# Substitutions in a nanobody designed against a DUF86 protein

The surface that this nanobody covers on its target, a bacterial DUF86 domain-containing protein, consists of helices and a short connecting loop. The helices present aromatic and aliphatic side chains bordered by charged ones, while the loop offers polar side chains and exposed backbone. Every structure and binding outcome described here is a computational prediction, not a measurement.

Target sequence: MTNPSPLPRLTDIVEAIERIYKALGNISTFDDFKTDWQLQWIVERGVEIVSEASRHLSVELKERHPDIPWPKVAGIGNIIRHDYENVSLPIMWRLLEEYLPALEKVCRHELEVEIARRKTQQ

Starting nanobody: QVQLAESGGGLVQPGGSLRLSCSASGGLFVLKVAGWYRQAPGKQRELVASIEGGSSGETNYADSVKGRFTISRDNVEKRVYLEMNNLKPEDTAVYYCNAKNNKREYWGQGTQVTVSS

Co-folded model of the target and the binder:
């Protein structure tokens, strides 16, 4: 039995997080984020990419990292798409502050493991 | 709204080691340049070490501490550390945790490090 390589999905997640961080730049408060619709749009798209890619990661990978709230990550895209009165902004801000650093660390680790595994198969 | 709190200071003999820790709360710590500064009595505050935010993690050190001190950060736990080895009397100072970006800069209250026989 073979699972699809996680390499494309892990790469998508890491790159989206890097772009989210770059776009946030010098933002330090929720109020700064709340008043900048252009930034919100960029972050929303980045978060949607992270959410979609995470849904395609294997159960085995996710079970190695139980501290990541994988169901919340997978579901955030749906919350964003149904935000009618700015309900998603506080939820997105919490993702940025609380979960993105841990998710980046996990995904970079798994990416390095997969790259190393591929080198030994050469 | 970033708050910084230092710990780990104390009295140590020359040649000894200490590990300073700084905890951060709020304000997207992951995006900030974190660092340690020190100020000895009668002297100006000087940079000891800094570490870039985001995915970079690039470090910089004052010449006087290169090879002896190591800065690191934990973006998950929102902490920055300074491992200080081979301490010398001239390292005696109040050490301050710092976090900043181009618009805002935050300081801890400081922790005393004293290197004396």
């Amino acid at each position: 039995m073979t699972n699809p390589s996680p390499l494309p999905r892990l790469t998508d997640i890491v790159e989206a997080i890097e772009r989210i961080y770059k776009a946030l730049g010098n933002i330090s408060t929720f109020d700064d984020f709340k008043t900048d619709w252009q930034l919100q749009w960029i972050v929303e798209r980045g978060v949607e990419i992270v959410s979609e890619a995470s849904r395609h990661l294997s159960v085995e990978l996710k079970e190695r990292h139980p501290d990541i709230p994988w169901p919340k990550v997978a579901g955030i895209g749906n919350i964003i798409r149904h935000d009618y009165e700015n309900v998603s902004l506080p939820i997105m801000w919490r993702l940025l502050e609380e979960y993105l650093p841990a998710l980046e660390k996990v995904c970079r680790h798994e990416l390095e493991v997969e790259i190393a595994r591929r080198k030994t198969q050469q | 709204q970033v708050q910084l709190a230092e710990s780990g200071g104390g009295l140590v003999q020359p040649g000894g080691s200490l590990r300073l820790s700084c905890s951060a709360s709020g304000g997207l710590f992951v995006l900030k340049v974190a660092g340690w500064y020190r100020q000895a009595p009668g002297k100006q505050r000087e940079l000891v070490a800094s570490i870039e935010g985001g995915s970079s993690g690039e470090t910089n050190y004052a010449d006087s501490v290169k090879g002896r001190f190591t800065i690191s950060r934990d973006n998950v736990e929102k902490r920055v550390y300074l491992e200080m080895n081979n301490l010398k009397p001239e390292d005696t100072a109040v050490y301050y945790c710092n976090a900043k970006n181009n618009k805002r800069e935050y300081w801890g209250q400081g922790t005393q490090v004293t290197v004396s026989s």

Residues are numbered sequentially along each chain, without an antibody numbering scheme. At the outset, the binder's CDR1 lies against target Tyr21, Leu24, Trp93 and Leu96. CDR2 reaches target Glu104 and Arg108, and CDR3 meets the loop at target Asn26 and Ser28, along with nearby Asp32. Each variant is compared with the reference, the best design up to that point.

## G26N, L28Q and L31D

With G26N, L28Q and L31D in CDR1, predicted binding is much weaker, and the variant has no reliable pose. In the reference, binder Gly26 grazes target Glu97, binder Leu28 rests on target Trp93, Leu96 and Glu97, and binder Leu31 on target Tyr21 and Leu24. Polar replacements plausibly suit these largely hydrophobic patches poorly, although their effects cannot be separated.

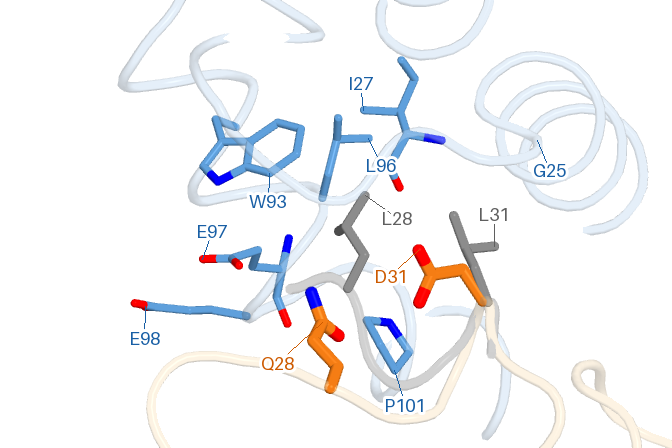
L28Q and L31D laid onto the reference pose near target Ile27, Trp93 and Leu96, with old side chains gray, new ones orange and target residues blue. Each close-up shows one of several predicted models, with close polar atoms joined by dashes; a bond that most other predictions lack is treated as absent in the text.

## L28P

The CDR1 substitution L28P alone is predicted to diminish binding sharply, leaving no dependable pose. Proline cannot reach as far as leucine toward target Trp93 and Leu96, and it also constrains the backbone. Either could explain the loss.

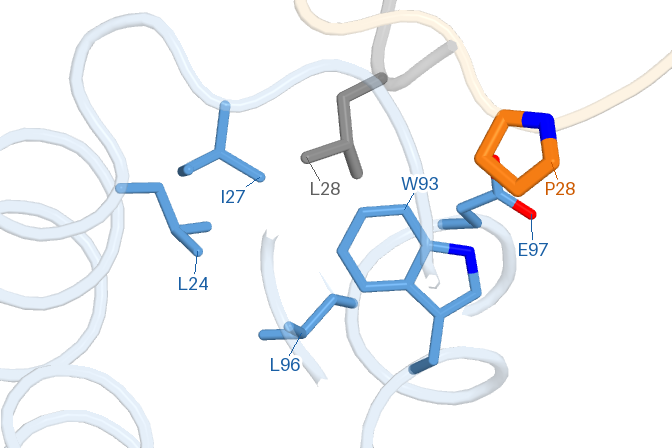
L28P laid onto the reference pose beside target Trp93, Leu96 and Glu97.

## L31S and V33T

Combining L31S and V33T in CDR1 increases predicted affinity, and this variant becomes the reference. Binder Ser31 gives up leucine's contact with target Tyr21 but still touches Leu24 and hydrogen-bonds to its backbone. Binder position 33 has no persistent contact before or after.

Binder Leu28 leaves target Leu96 and gains a backbone hydrogen bond with target Ser28, while binder Asn101 and Asn102 lose hydrogen bonds to target Asn26. A small hydroxyl side chain may let CDR1 settle against the target loop, though neither substitution is tested alone.

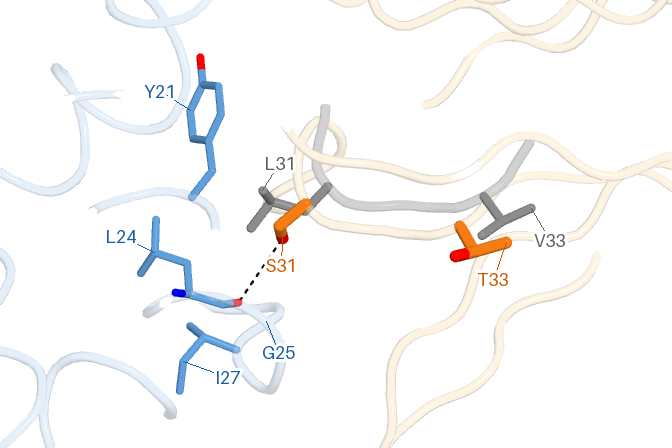
L31S and V33T with target Tyr21, Leu24, Gly25 and Ile27.

## K103Y

In CDR3, K103Y is expected to hurt binding badly. Binder Lys103 lies against target Asn26, whereas the tyrosine variant cannot be placed with confidence. A rigid ring may fit poorly where a flexible, charged chain sits.

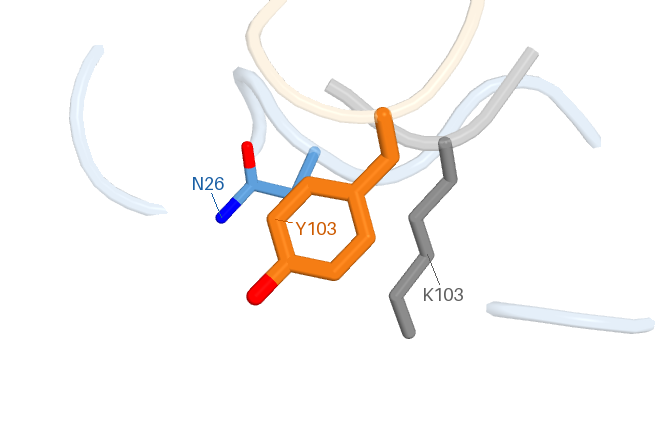
K103Y beside target Asn26.

## S31R, K32N and Y106F

For S31R and K32N in CDR1 with Y106F in CDR3, predicted affinity decreases steeply, and no credible pose emerges. The substitutions alter binder Ser31, which bonds to the backbone of target Leu24, and binder Lys32 and Tyr106, which both touch target Ser28. Crowding by arginine is one possible cause among several.

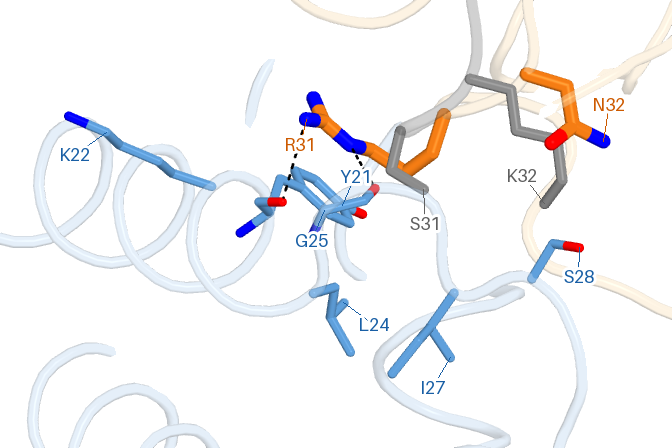
S31R and K32N near target Tyr21, Leu24 and Ser28.

## K32L

On its own, K32L in CDR1 is predicted to boost binding greatly and is carried forward. Binder Leu32 keeps lysine's packing against target Ser28 without the hydrogen bond. Binder Ser31 switches its hydrogen bond from the backbone of target Leu24 to that of Ile27, binder Leu28 regains target Leu96, and binder Asn101 trades its bond to target Ser28 for one to the Asn26 backbone.

A compact, uncharged side chain may be easier to bury here than lysine, allowing its neighbours to seat better.

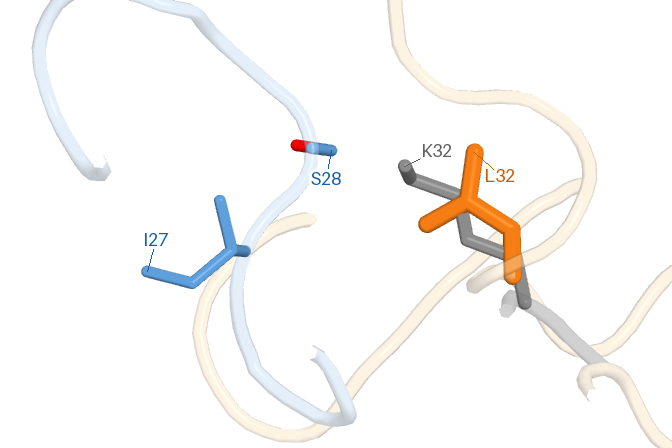
K32L next to target Ile27 and Ser28.

## S31L, E52G and E58D

When S31L in CDR1 accompanies E52G and E58D in CDR2, predicted binding is far weaker. Binder Leu31 again packs against target Tyr21 and Leu24 but cannot make serine's hydrogen bond to Ile27, and binder Leu28 loses its packing on target Ser28. Neither CDR2 position holds a lasting contact before or after. This points toward position 31, although glycine could also loosen CDR2.

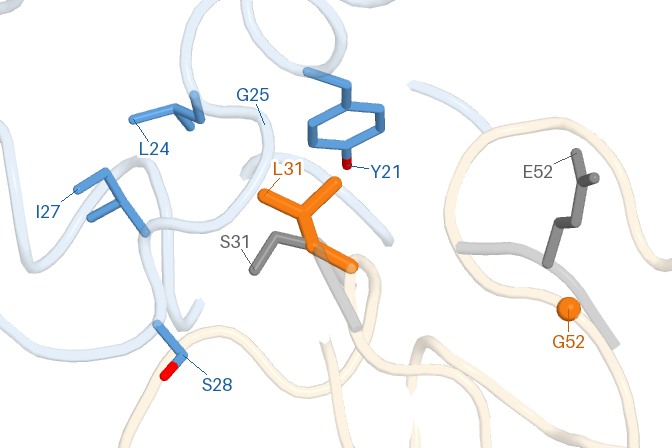
S31L and E52G with target Tyr21, Leu24 and Ile27.

## L32M and R104V

Pairing L32M in CDR1 with R104V in CDR3 decreases predicted affinity markedly. Methionine keeps leucine's contact with target Ser28. Valine only brushes that serine and gives up the salt bridge from binder Arg104 to target Asp32. The lost charge pair is the most visible change, but it is not isolated as the cause.

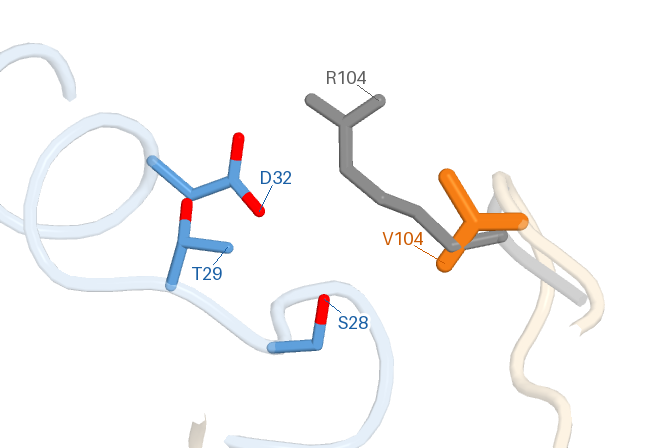
R104V near target Ser28, Thr29 and Asp32.

## N101D

The single CDR3 substitution N101D is expected to hurt binding. Binder Asn101 donates a hydrogen bond to the backbone of target Asn26. Aspartate bonds to target Ser28 instead and brings a negative charge close to target Asp32. Binder Gly27, Asn102 and Tyr106 also lose hydrogen bonds, so both repulsion and a disturbed network may contribute.

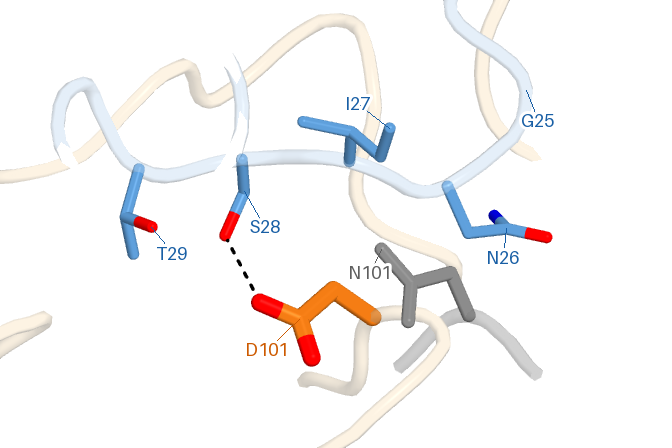
N101D beside the target segment from Gly25 to Thr29.

## L32Y and Y106H

Predicted binding under L32Y in CDR1 and Y106H in CDR3 is considerably weaker. Binder Tyr32 adds a hydrogen bond to the existing contact with target Ser28. Binder His106, however, loses both the packing and the hydrogen bond that Tyr106 makes with that serine, and binder Gly27 loses its bond to target Glu97. The new bond evidently does not compensate.

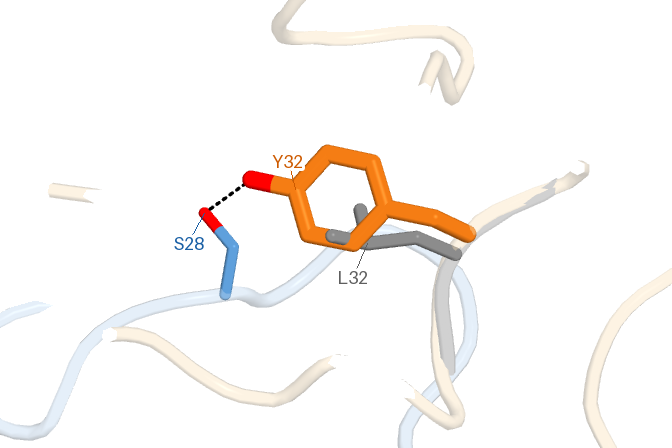
L32Y beside target Ser28.

## Y106Q

By itself, Y106Q in CDR3 is predicted to diminish binding. Like histidine, glutamine makes no sustained contact with the target. Tyrosine's long, rigid side chain seems to deliver its hydroxyl to target Ser28 in a way these replacements cannot.

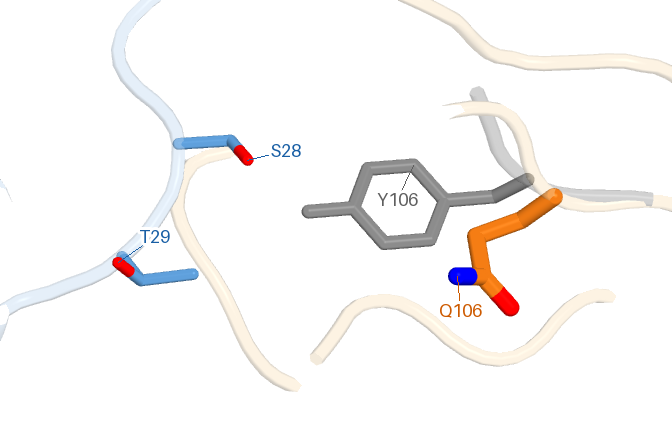
Y106Q near target Ser28 and Thr29.

## V30M, N101D and R104G

With V30M in CDR1 and N101D and R104G in CDR3, predicted binding is stronger, giving a new reference. Binder Met30 extends valine's contact with target Tyr21 to target Pro101. Binder Asp101 exchanges target Asn26 for a hydrogen bond to Ser28, and binder Gly104 forfeits the salt bridge to target Asp32. Binder Ser31 gains a bond to the backbone of target Gly25 and packs against Asn26 and Ser28, while binder Leu32 eases away from that serine.

N101D is unfavourable alone, so its effect may depend on its neighbours, or the other substitutions may outweigh it. The Arg104 salt bridge appears dispensable in this setting.

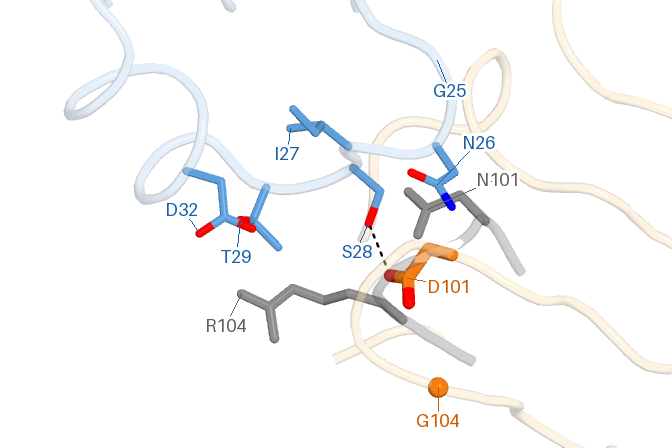
N101D and R104G with target Asn26, Ser28 and Asp32.

## G57T

The CDR2 substitution G57T leaves predicted binding essentially unchanged and is not retained. Neither glycine nor threonine engages the target steadily, which is consistent with a tolerant position.

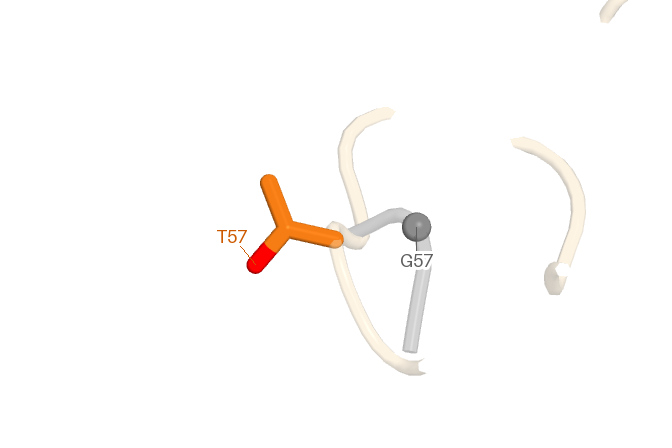
G57T, with no target residue close enough to be drawn.

## M30V, S31L and L32F

Together, M30V, S31L and L32F in CDR1 are expected to hurt binding substantially. Binder Val30 still touches target Tyr21 and Pro101, and binder Phe32 packs against target Ser28, which leucine only skims. Binder Leu31 returns to target Tyr21 and Leu24, abandoning serine's hydrogen bonds to Gly25 and Ile27. The binder's framework Lys78 also loses its bond to target Glu97. The recurring pattern suggests that position 31 gains more from bonding to the loop than from hydrophobic packing.

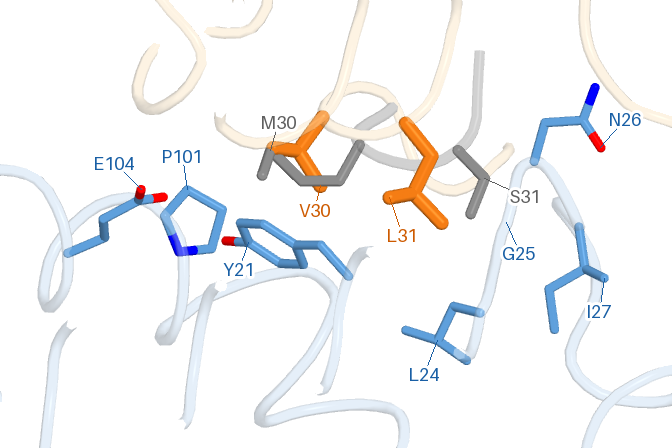
S31L and M30V with target Tyr21, Leu24, Ile27 and Pro101.

## L28S, S31T and N102L

Introducing L28S and S31T in CDR1 with N102L in CDR3 lowers predicted affinity drastically, and the pose becomes uncertain. Serine lacks the bulk that binder Leu28 sets against target Trp93 and Leu96, and threonine adds a methyl group close to the target loop. Leucine cannot reproduce the hydrogen bond from binder Asn102 to target Asp32. Any of these could contribute.

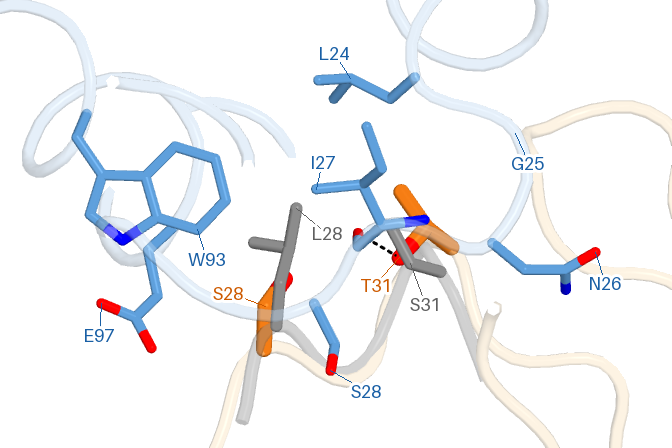
L28S and S31T near target Gly25, Ile27, Ser28 and Trp93.

## A34M, S55Y and G57T

The combination of A34M in CDR1 with S55Y and G57T in CDR2 is expected to help binding and becomes the reference. Binder Ser55 touches target Glu18 and hydrogen-bonds to Glu104. Tyrosine loses that bond but spreads across target Ile17, Glu18, Tyr21 and Glu104.

Binder positions 34 and 57 remain without steady contacts, and G57T alone is neutral. The broader aromatic packing is therefore the likeliest explanation, although an indirect effect of Met34 remains possible.

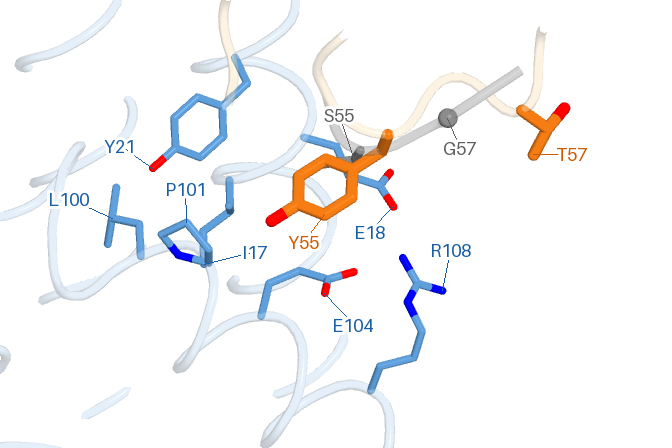
S55Y and G57T with target Ile17, Glu18, Tyr21 and Glu104.

## L28Y, S31G and N102L

With L28Y and S31G in CDR1 and N102L in CDR3, predicted binding is much weaker, and no trustworthy pose is found. The variant enlarges the binder side chain facing target Trp93, removes the hydroxyl that bonds to target Gly25 and Ile27, and removes the amide that bonds to target Asp32.

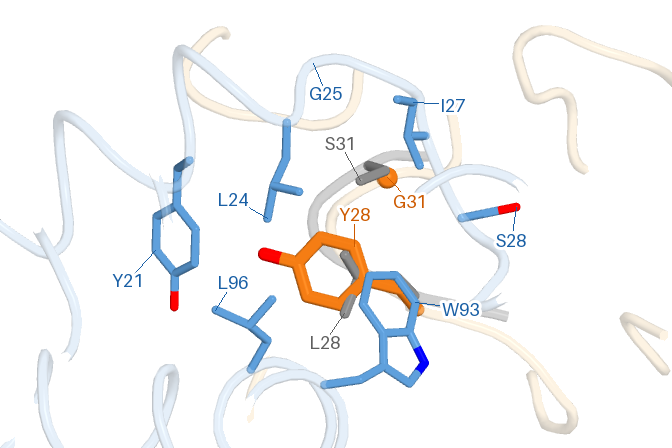
L28Y and S31G near target Gly25, Ile27, Trp93 and Leu96.

## L28Y

Even without accompanying changes, L28Y in CDR1 decreases predicted affinity severely and leaves the pose unresolved. It could thus account for the preceding result by itself. The site that binder Leu28 occupies among target Ser28, Trp93, Leu96 and Glu97 seems to need a particular shape, which a larger, flat ring does not supply.

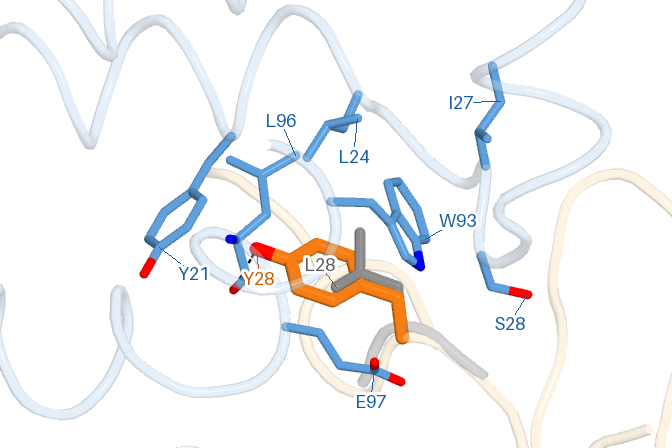
L28Y beside target Ser28, Trp93, Leu96 and Glu97.

## G27F, L28R and N102E

G27F and L28R in CDR1, joined by N102E in CDR3, are predicted to diminish binding heavily, with no convincing pose. Phenylalanine adds bulk where binder Gly27 just grazes target Ser28, and arginine puts a charge in leucine's largely hydrophobic site. Glutamate replaces a hydrogen-bond partner of target Asp32 with a like charge. Their individual effects are unknown.

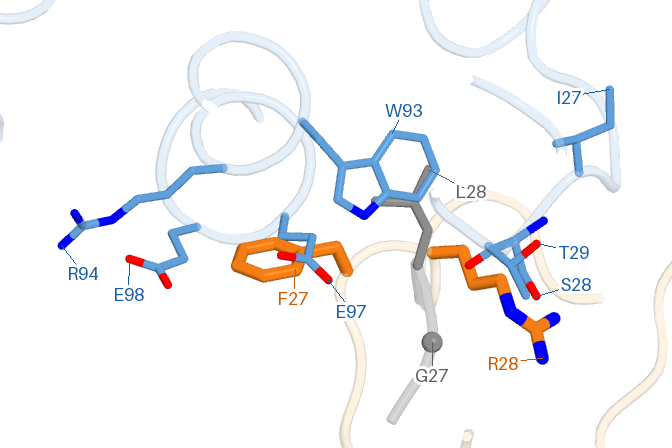
L28R and G27F laid onto the reference pose near target Ser28, Trp93 and Glu97.

## The resulting design

The best design overall carries V30M, L31S, K32L, V33T, A34M, S55Y, G57T, N101D and R104G. Its interface is modelled with confidence, and its predicted binding is far stronger than that of the starting nanobody.

Final nanobody: QVQLAESGGGLVQPGGSLRLSCSASGGLFMSLTMGWYRQAPGKQRELVASIEGGYSTETNYADSVKGRFTISRDNVEKRVYLEMNNLKPEDTAVYYCNAKDNKGEYWGQGTQVTVSS

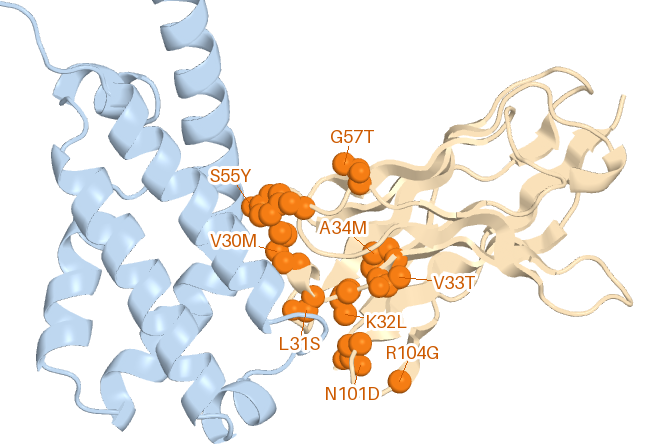
The whole final complex, with the target pale blue, the binder pale orange and side chains that differ from the start shown as orange spheres.

## What this surface asks of a binder

On the helices, the predictions favor well-fitted hydrophobic and aromatic side chains. Binder Leu28 packs against target Trp93 and Leu96, binder Met30 spans target Tyr21 and Pro101, and binder Tyr55 covers target Ile17, Glu18, Tyr21 and Glu104. In the binder's framework, Val76 rests on target Pro101, Ala102 and Lys105, and Lys78 bonds to the backbone of target Glu97.

At the target loop, they favor small polar side chains. Binder Ser31 bonds to the backbone of target Gly25 and Ile27, binder Asp101 to target Ser28, and binder Asn102 to target Asn26 and Asp32. Binder Lys103 forms a salt bridge with that same aspartate. Leucine is preferred to lysine at binder position 32, and tyrosine to glutamine at 106, although neither is a principal contact in the final model.

The predictions argue most strongly against replacing binder Leu28, since every variant that does so loses its pose. They also disfavor a bulky residue at binder position 31, tyrosine at 103, and aspartate at 101 without accompanying changes.